The target is a divergent 4Fe-4S mono-cluster domain-containing protein from Macrococcus: MSKSYRNKDITVHFEASRCIHATECVRGLPQVFDVDKRPWINVDNASKEDITEVIMRCPSGALTFTREDHFMESYPTTVIRTGPDDELYVKGNIELHHNGEMLYLNRAALKPQGNQLFYTKSLADREDKTAYYKS

The starting binder is a nanobody of 114 residues: QVQLVETGGGLVQPGGSLRLSCTASGFTLSTYFMTWYRQAPGKQRELVAVIWSEDDDTNYTDSVRGRFTISRDNTKNMVYLQMNSLKPEDTAVYYCNVFLRRSWGQGTQVTVSS

Structure prediction before any mutation:
């Protein structure tokens, strides 16, 4: 369940089913990410670099991007961090195999359970005030 | 804080239909990115349908595509989920939600059994 928001420099992709409401986007660039506007993502309101940086803070990977200058998200090390609800936050260059299918991704929140793969609980529903990671 | 109320759940046989309704107090639903989620016993809550704020376009998870329809009625300030050709695997508590704004309501139980 996705939508894309584009200008000449960047396309922002939003996959609603993966959003865990971490709110990094609306807090990091409120002029770009504003739930009270139509559209709620306005890519003309910041540079492609600033948009890219904020998107890369999205822990679930619900936000991704494609840049016209061919900048690619990539990491030298894959980092996995546990969350307080037994979820895993993964950040890296990841090839994920699940139920005979393969996904390539850079950021995800995972909690495999039967045929479910992604963590889907809204962080707004948790009473944890520290962070989405178990620190 | 927005309060959302889901109604229209019930017990239905396989192949049956239900229409769920979502209302809110204190704000206009028709201007927002609205979603329906469901949670089956022992499973995580999953996104089922979305109606996008910018163009009222709709998307669905694969397991319900062609059977479920999300819609809104601006005159009644309501969002709906029409569920047709119901299957036992559709049994869940169904929740509506405003994107990024609010905690979940009580939900409405849908039970599909023969």
């Amino acid at each position: 369940m996705s939508k894309s928001y584009r200008n000449k420099d960047i396309t922002v992709h939003f996959e609603a089913s993966r959003c865990i409401h971490a709110t990094e986007c609306v807090r990091g660039l409120p002029q770009v990410f504003d739930v009270d506007k139509r559209p709620w993502i306005n890519v003309d309101n910041a540079s492609k670099e600033d948009i890219t940086e904020v998107i890369m803070r999205c822990p679930s990977g619900a936000l991704t991007f494609t840049r016209e200058d061919h900048f690619m998200e990539s990491y030298p090390t894959t980092v996995i961090r546990t969350g307080p609800d037994d979820e895993l936050y993964v950040k890296g260059n990841i090839e994920l195999h699940h139920n005979g299918e393969m996904l390539y991704l850079n950021r995800a929140a995972l909690k495999p359970q039967g045929n479910q793969l992604f963590y889907t609980k809204s962080l707004a529903d948790r009473e944890d005030k520290t962070a989405y990671y178990k620190s | 804080q927005v309060q959302l109320v889901e109604t229209g759940g019930g017990l239905v046989q396989p192949g049956g239909s239900l229409r769920l309704s979502c209302t809110a107090s204190g704000f206009t639903l028709s201007t927002y990115f609205m979603t329906w989620y469901r949670q089956a016993p022992g499973k995580q809550r999953e996104l089922v349908a979305v109606i996008w704020s910018e163009d009222d376009d709709t998307n669905y998870t694969d397991s319900v595509r062609g059977r479920f329809t999300i819609s809104r009625d601006n005159t009644k300030n309501m969002v709906y989920l029409q569920m047709n050709s119901l299957k036992p695997e559709d049994t869940a508590v169904y929740y509506c939600n405003v994107f990024l704004r609010r905690s979940w309501g009580q939900g409405t139980q849908v039970t599909v059994s023969s």

The site has three main parts. The nanobody's CDR2 and nearby framework cover the target's N-terminal residues and the surface around strand residue Phe14. All three CDRs meet a target loop running from Val35 to Trp40, with CDR3 also reaching target Cys19 and His21. Framework residues Gln44, Arg45 and Trp104 hold the target's stretch from Lys111 to Asp125.

Residues are numbered sequentially along each chain, without an antibody numbering scheme. All structures are predicted, and every effect on binding is computed from them rather than measured. Each mutant is compared with the parent sequence, meaning the best design so far.

## D56V

Replacing Asp56 in CDR2 with valine is predicted to be very harmful. The aspartate only grazes target Arg38, yet the mutant cannot be placed reliably on the target. So light a contact does not explain the loss. Aspartate may support the shape of the CDR2 turn, where a branched valine could fit poorly, or supply useful negative charge.

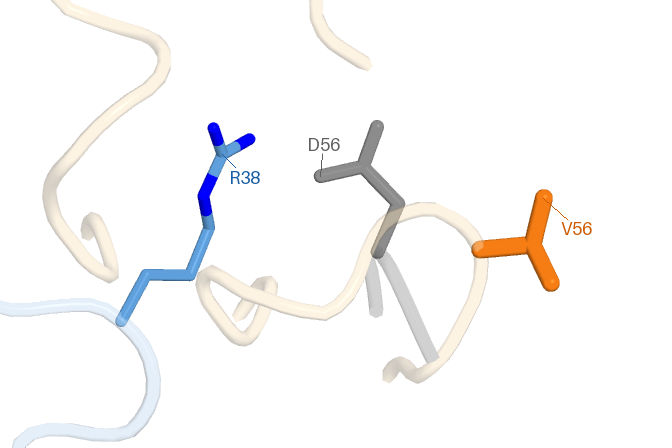
D56V near target Arg38, with the old side chain in gray, the new one in orange and the target in blue. The close-ups each come from a single predicted structure, whose polar contacts are dashed; the description keeps to bonds found in a majority of the models.

## N59Y

With N59Y, also in CDR2, computed binding goes down sharply. Asn59 rests against target Met1, whereas the tyrosine mutant has no dependable bound model. A large aromatic ring may be too bulky beside the target's N-terminus, though there are no new contacts to confirm this.

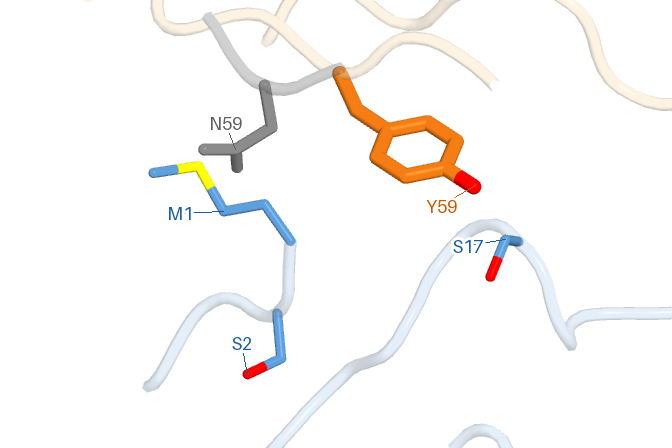
N59Y with target Met1, Ser2 and Ser17.

## D55L

The CDR2 mutation D55L is expected to hurt badly. Asp55 forms a salt bridge with Lys3 on a target strand. Leucine has a similar branching pattern but no charge, and the mutant's binding position is left uncertain. Loss of the charge pair is the likely cause.

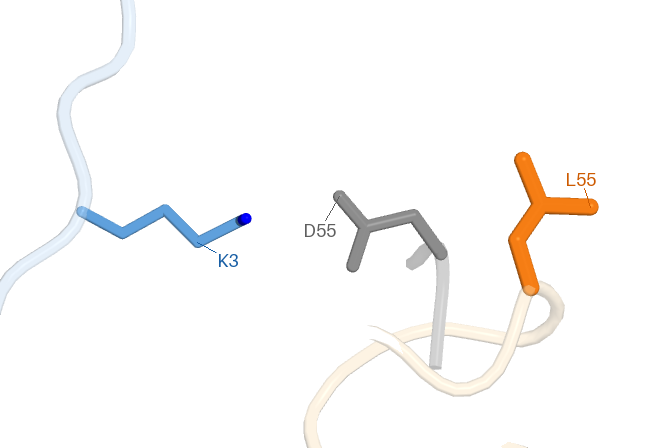
D55L laid onto the parent's pose, beside target Lys3.

## D57W

D57W is far inferior by the score. Asp57 of CDR2 pairs with the same target Lys3, and with tryptophan in its place no convincing complex emerges. Together with D55L, this suggests that neither aspartate can cover for the other, although the bulk of tryptophan may also contribute.

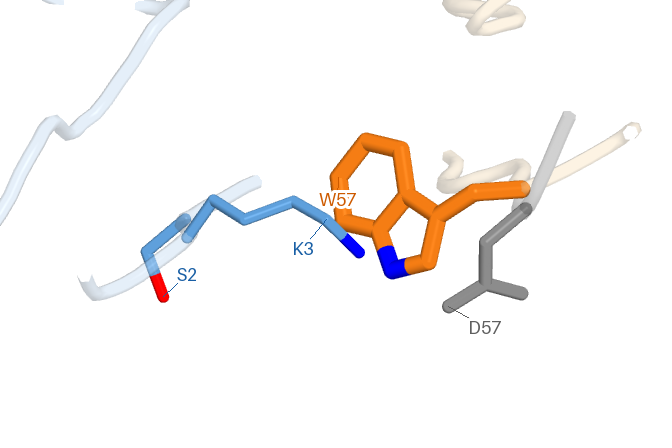
D57W laid onto the parent's pose, with target Ser2 and Lys3.

## E54D

Predicted affinity is lower for E54D. In CDR2, Glu54 lies against target Lys3, Tyr5 and Pro39 and hydrogen bonds to that tyrosine. Aspartate keeps only the Pro39 contact. It has the same charge but is one methylene shorter, so reach toward the target strand appears to matter.

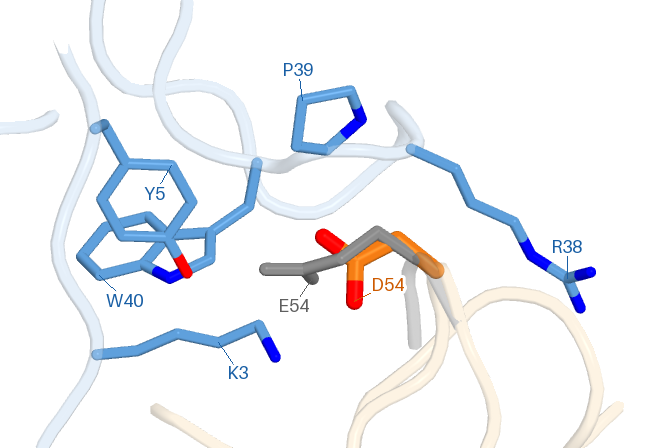
E54D among target Lys3, Tyr5, Arg38, Pro39 and Trp40.

## R101G

In CDR3, R101G is predicted to be harmful. Arg101 makes a salt bridge to Asp36 in the target loop, while glycine makes no lasting contact. The missing bridge probably accounts for the drop, and glycine may also loosen CDR3. The starting design remains the parent sequence.

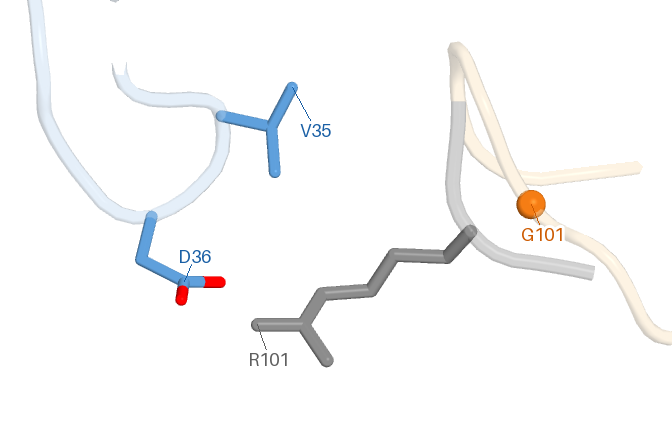
R101G beside target Val35 and Asp36.

## R102N

At the next CDR3 position, R102N is predicted to be helpful, and this mutant becomes the parent sequence. Neither arginine nor asparagine touches the target consistently. Elsewhere, binder Trp104 loses its packing against target Asp125, and binder Arg72 comes close to the similarly charged target Arg38. Neither shift looks favorable, so the contacts leave the gain unexplained.

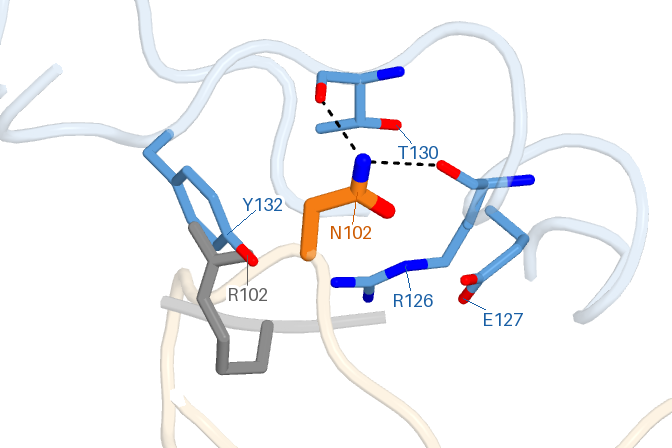
R102N with the old binder laid onto the new pose, showing target Arg126, Glu127, Thr130 and Tyr132.

## Y32I

Computed binding goes down with Y32I in CDR1, so tyrosine stays. In the parent, Tyr32 lies against target Val35 and Asp36 and hydrogen bonds to the latter. Isoleucine merely brushes Asp36. This part of the loop seems to suit a side chain that combines a broad surface with a polar tip.

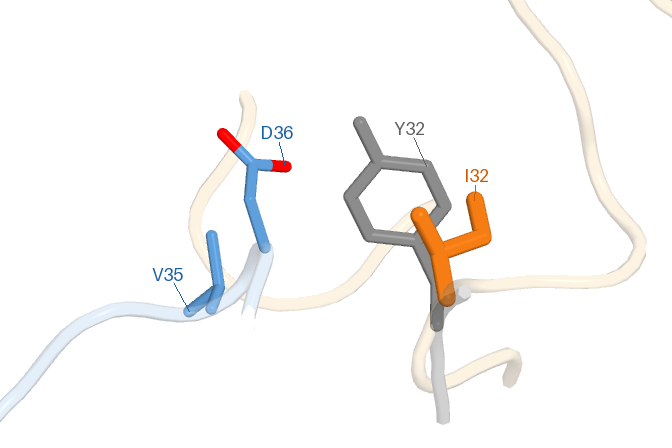
Y32I next to target Val35 and Asp36.

## F99Y

F99Y adds a hydroxyl to a CDR3 ring, and predicted affinity is much lower. Phe99 sits in a largely nonpolar pocket formed by target Phe14, Cys19, His21, Val35 and Trp40. Tyrosine loses the Val35 contact, keeps the others and gains no hydrogen bond. A plausible reading is that the hydroxyl crowds the pocket or gives up its water without finding a partner.

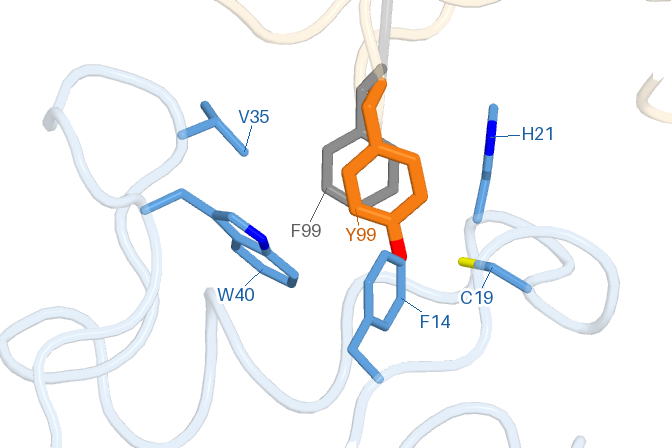
F99Y among target Phe14, Cys19, His21, Val35 and Trp40.

## S53E

With S53E in CDR2, computed binding goes up, and the parent sequence becomes S53E/R102N. Ser53 touches target Arg38 and hydrogen bonds to it through the binder backbone. Glutamate preserves this, extends along target Pro39 and Trp40, and adds a hydrogen bond to the Trp40 backbone.

Meanwhile, binder Arg72 is no longer close to target Arg38, binder Phe33 stops packing against target Trp40, and binder Glu54 loses its hydrogen bond to target Tyr5. The fuller grip on the loop, perhaps aided by less charge repulsion, apparently outweighs the lost contacts.

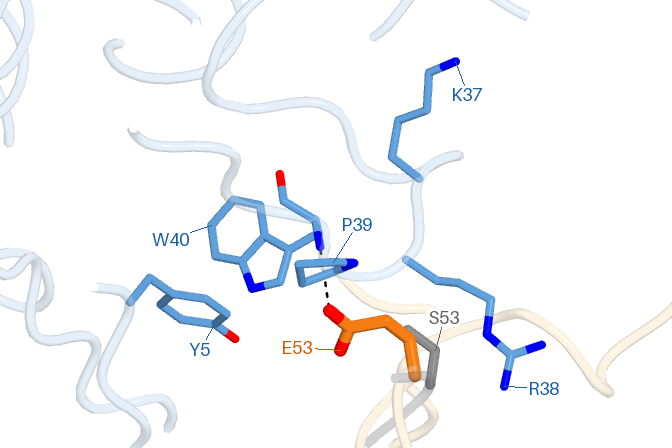
S53E with target Tyr5 and the segment from Lys37 to Trp40.

## F33L

The CDR1 mutant F33L is superior by the score, making F33L/S53E/R102N the parent sequence. Phe33 packs against target Phe14, while leucine makes only glancing contact with target Phe14 and Trp40. Lighter contact does not itself explain an improvement. One possibility is that the smaller hydrophobic side chain lets its neighbors settle more comfortably.

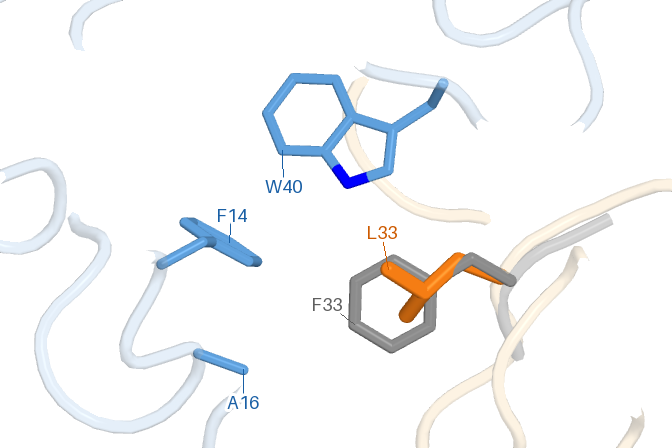
F33L near target Phe14, Ala16 and Trp40.

## W52Q

W52Q in CDR2 is expected to hurt greatly. The Trp52 ring system spans target Met1, Ser2, Lys3 and Phe14, all of which glutamine only skims. The nanobody shifts, and its Tyr32 loses hold of target Val35 and Asp36. Binder Leu33, Tyr37 and Arg45 gain contacts with target Ala16, Ser122 and Ala124, respectively, but these do not compensate. The broad indole probably helps set the orientation of the whole binder.

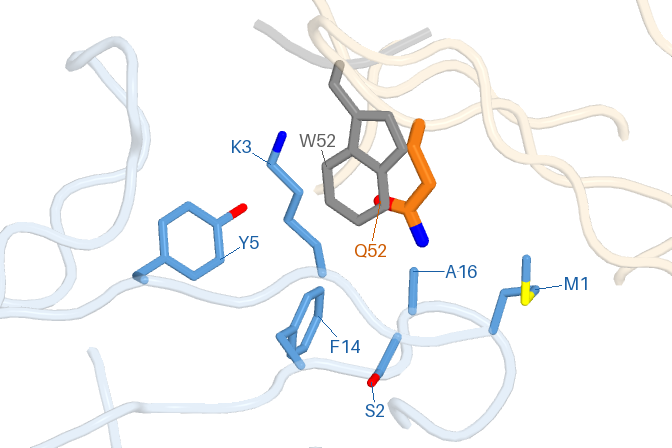
W52Q with target Met1, Ser2, Lys3, Tyr5, Phe14 and Ala16.

## V50Y

Predicted affinity is far lower with V50Y. Val50 of CDR2 touches target Met1, and the tyrosine mutant yields no trustworthy binding arrangement. As with N59Y, a compact residue beside that methionine has given way to a large ring, which suggests that space there is tight.

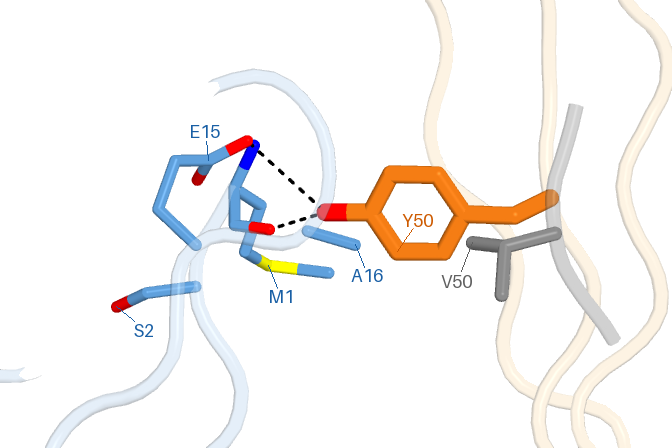
V50Y beside target Met1, Ser2, Glu15 and Ala16.

## E53Q

E53Q turns the recently introduced CDR2 carboxylate into an amide and is predicted to be strongly harmful. Glutamine retains the hydrogen bonds to target Arg38 and Trp40 and adds one to the backbone of target Lys37. Binder Gln44 and Asn102 also gain hydrogen bonds. However, residue 53 no longer packs against target Trp40, and binder Thr31 loses contact with target Arg38.

Negative charge may suit this basic stretch of loop, although no salt bridge from Glu53 is modelled. Charge is unlikely to be the whole explanation, since the gap between glutamate and neutral serine is smaller. Extra hydrogen bonds alone do not ensure a better prediction.

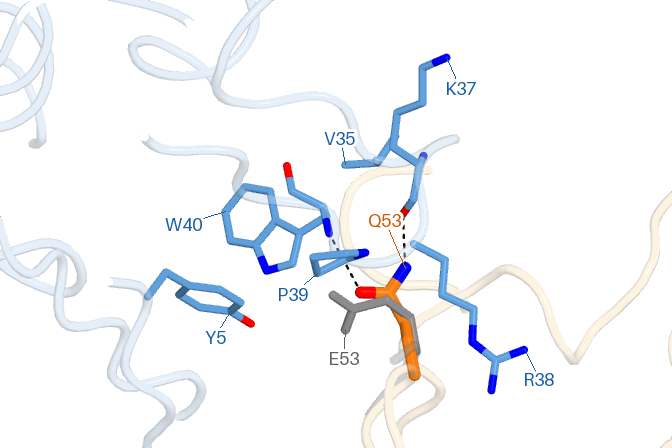
E53Q with target Tyr5, Val35 and the segment from Lys37 to Trp40.

## L100P

Computed binding goes down steeply for L100P in CDR3. Leu100 lies against target His21, Val35 and Trp40. Proline still touches His21 and Val35, and its backbone gains a hydrogen bond to His21, but the Trp40 contact disappears. Reduced hydrophobic coverage may be responsible, along with the constraint that proline places on the backbone next to binder Phe99.

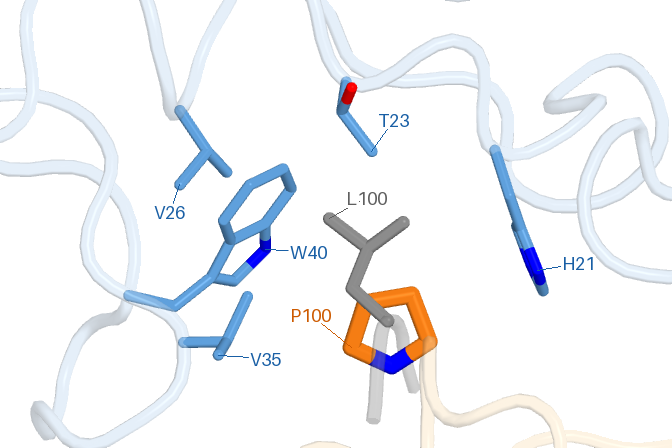
L100P among target His21, Thr23, Val26, Val35 and Trp40.

## E53F

By the score, E53F is greatly inferior to the parent sequence. Phenylalanine keeps only the binder backbone's hydrogen bond to target Arg38, losing the packing from Arg38 to Trp40 and the bond to the Trp40 backbone. Binder Thr31, Tyr32 and Gln44 also lose packing, and binder Arg72 again approaches target Arg38. Binder Glu54 regains its bond to target Tyr5, which is not enough. A rigid, nonpolar ring seems unable to follow the loop as glutamate does.

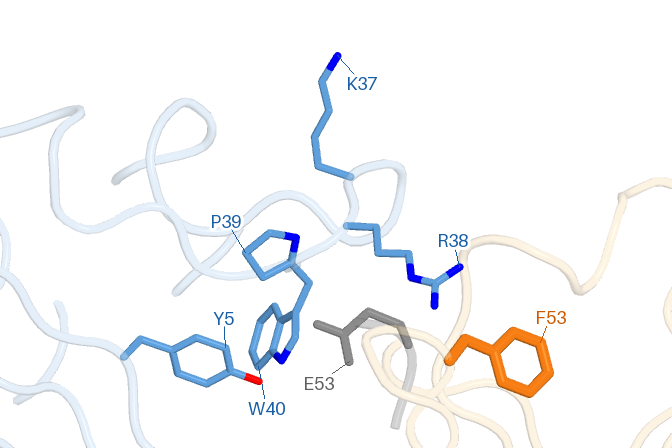
E53F with target Tyr5, Lys37, Arg38, Pro39 and Trp40.

## What this target wants

The best design is F33L/S53E/R102N, with a confidently modelled interface and predicted binding far better than at the start: QVQLVETGGGLVQPGGSLRLSCTASGFTLSTYLMTWYRQAPGKQRELVAVIWEEDDDTNYTDSVRGRFTISRDNTKNMVYLQMNSLKPEDTAVYYCNVFLRNSWGQGTQVTVSS

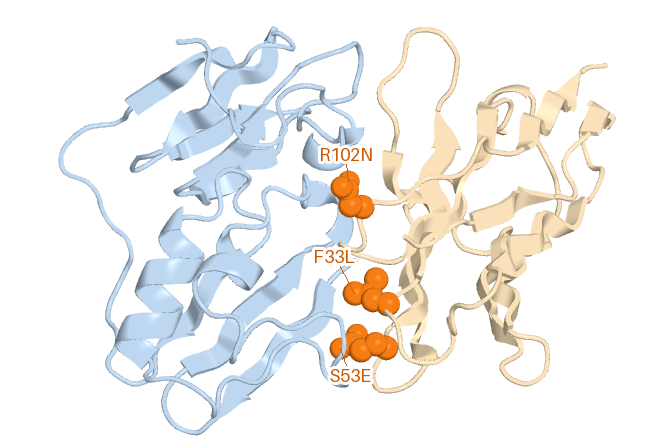
The whole final complex, with the target in pale blue, the binder in pale orange and the side chains of F33L/S53E/R102N as orange spheres.

The predictions favor a hydrophobic center, with binder Phe99 in the pocket lined by target Phe14, Cys19, Val35 and Trp40, and binder Leu100 alongside. Over the target's N-terminus, they favor the broad ring of binder Trp52, with compact Val50 and Asn59 against target Met1. Leucine is preferred to phenylalanine at binder position 33, and asparagine to arginine at 102, for reasons the contacts do not reveal.

Around this center, the models prefer matched charge and sufficient reach. An acidic CDR2 sets Glu53 and Glu54 along the target loop, keeps Asp56, and pairs Asp55 and Asp57 with target Lys3. Binder Tyr32 and Arg101 offer a hydrogen bond and a positive charge to target Asp36. Framework Gln44, Arg45 and Trp104 supply polar contacts to the target's Lys111 to Asp125 stretch, though no mutant tests them.

The predictions argue against hydrophobic replacements for the CDR2 acids, an amide at 53, a shorter acid at 54, and tyrosine at 50 or 59. They also disfavor giving up the rings at 32 and 52 or the arginine at 101, adding a hydroxyl at 99, and placing proline at 100.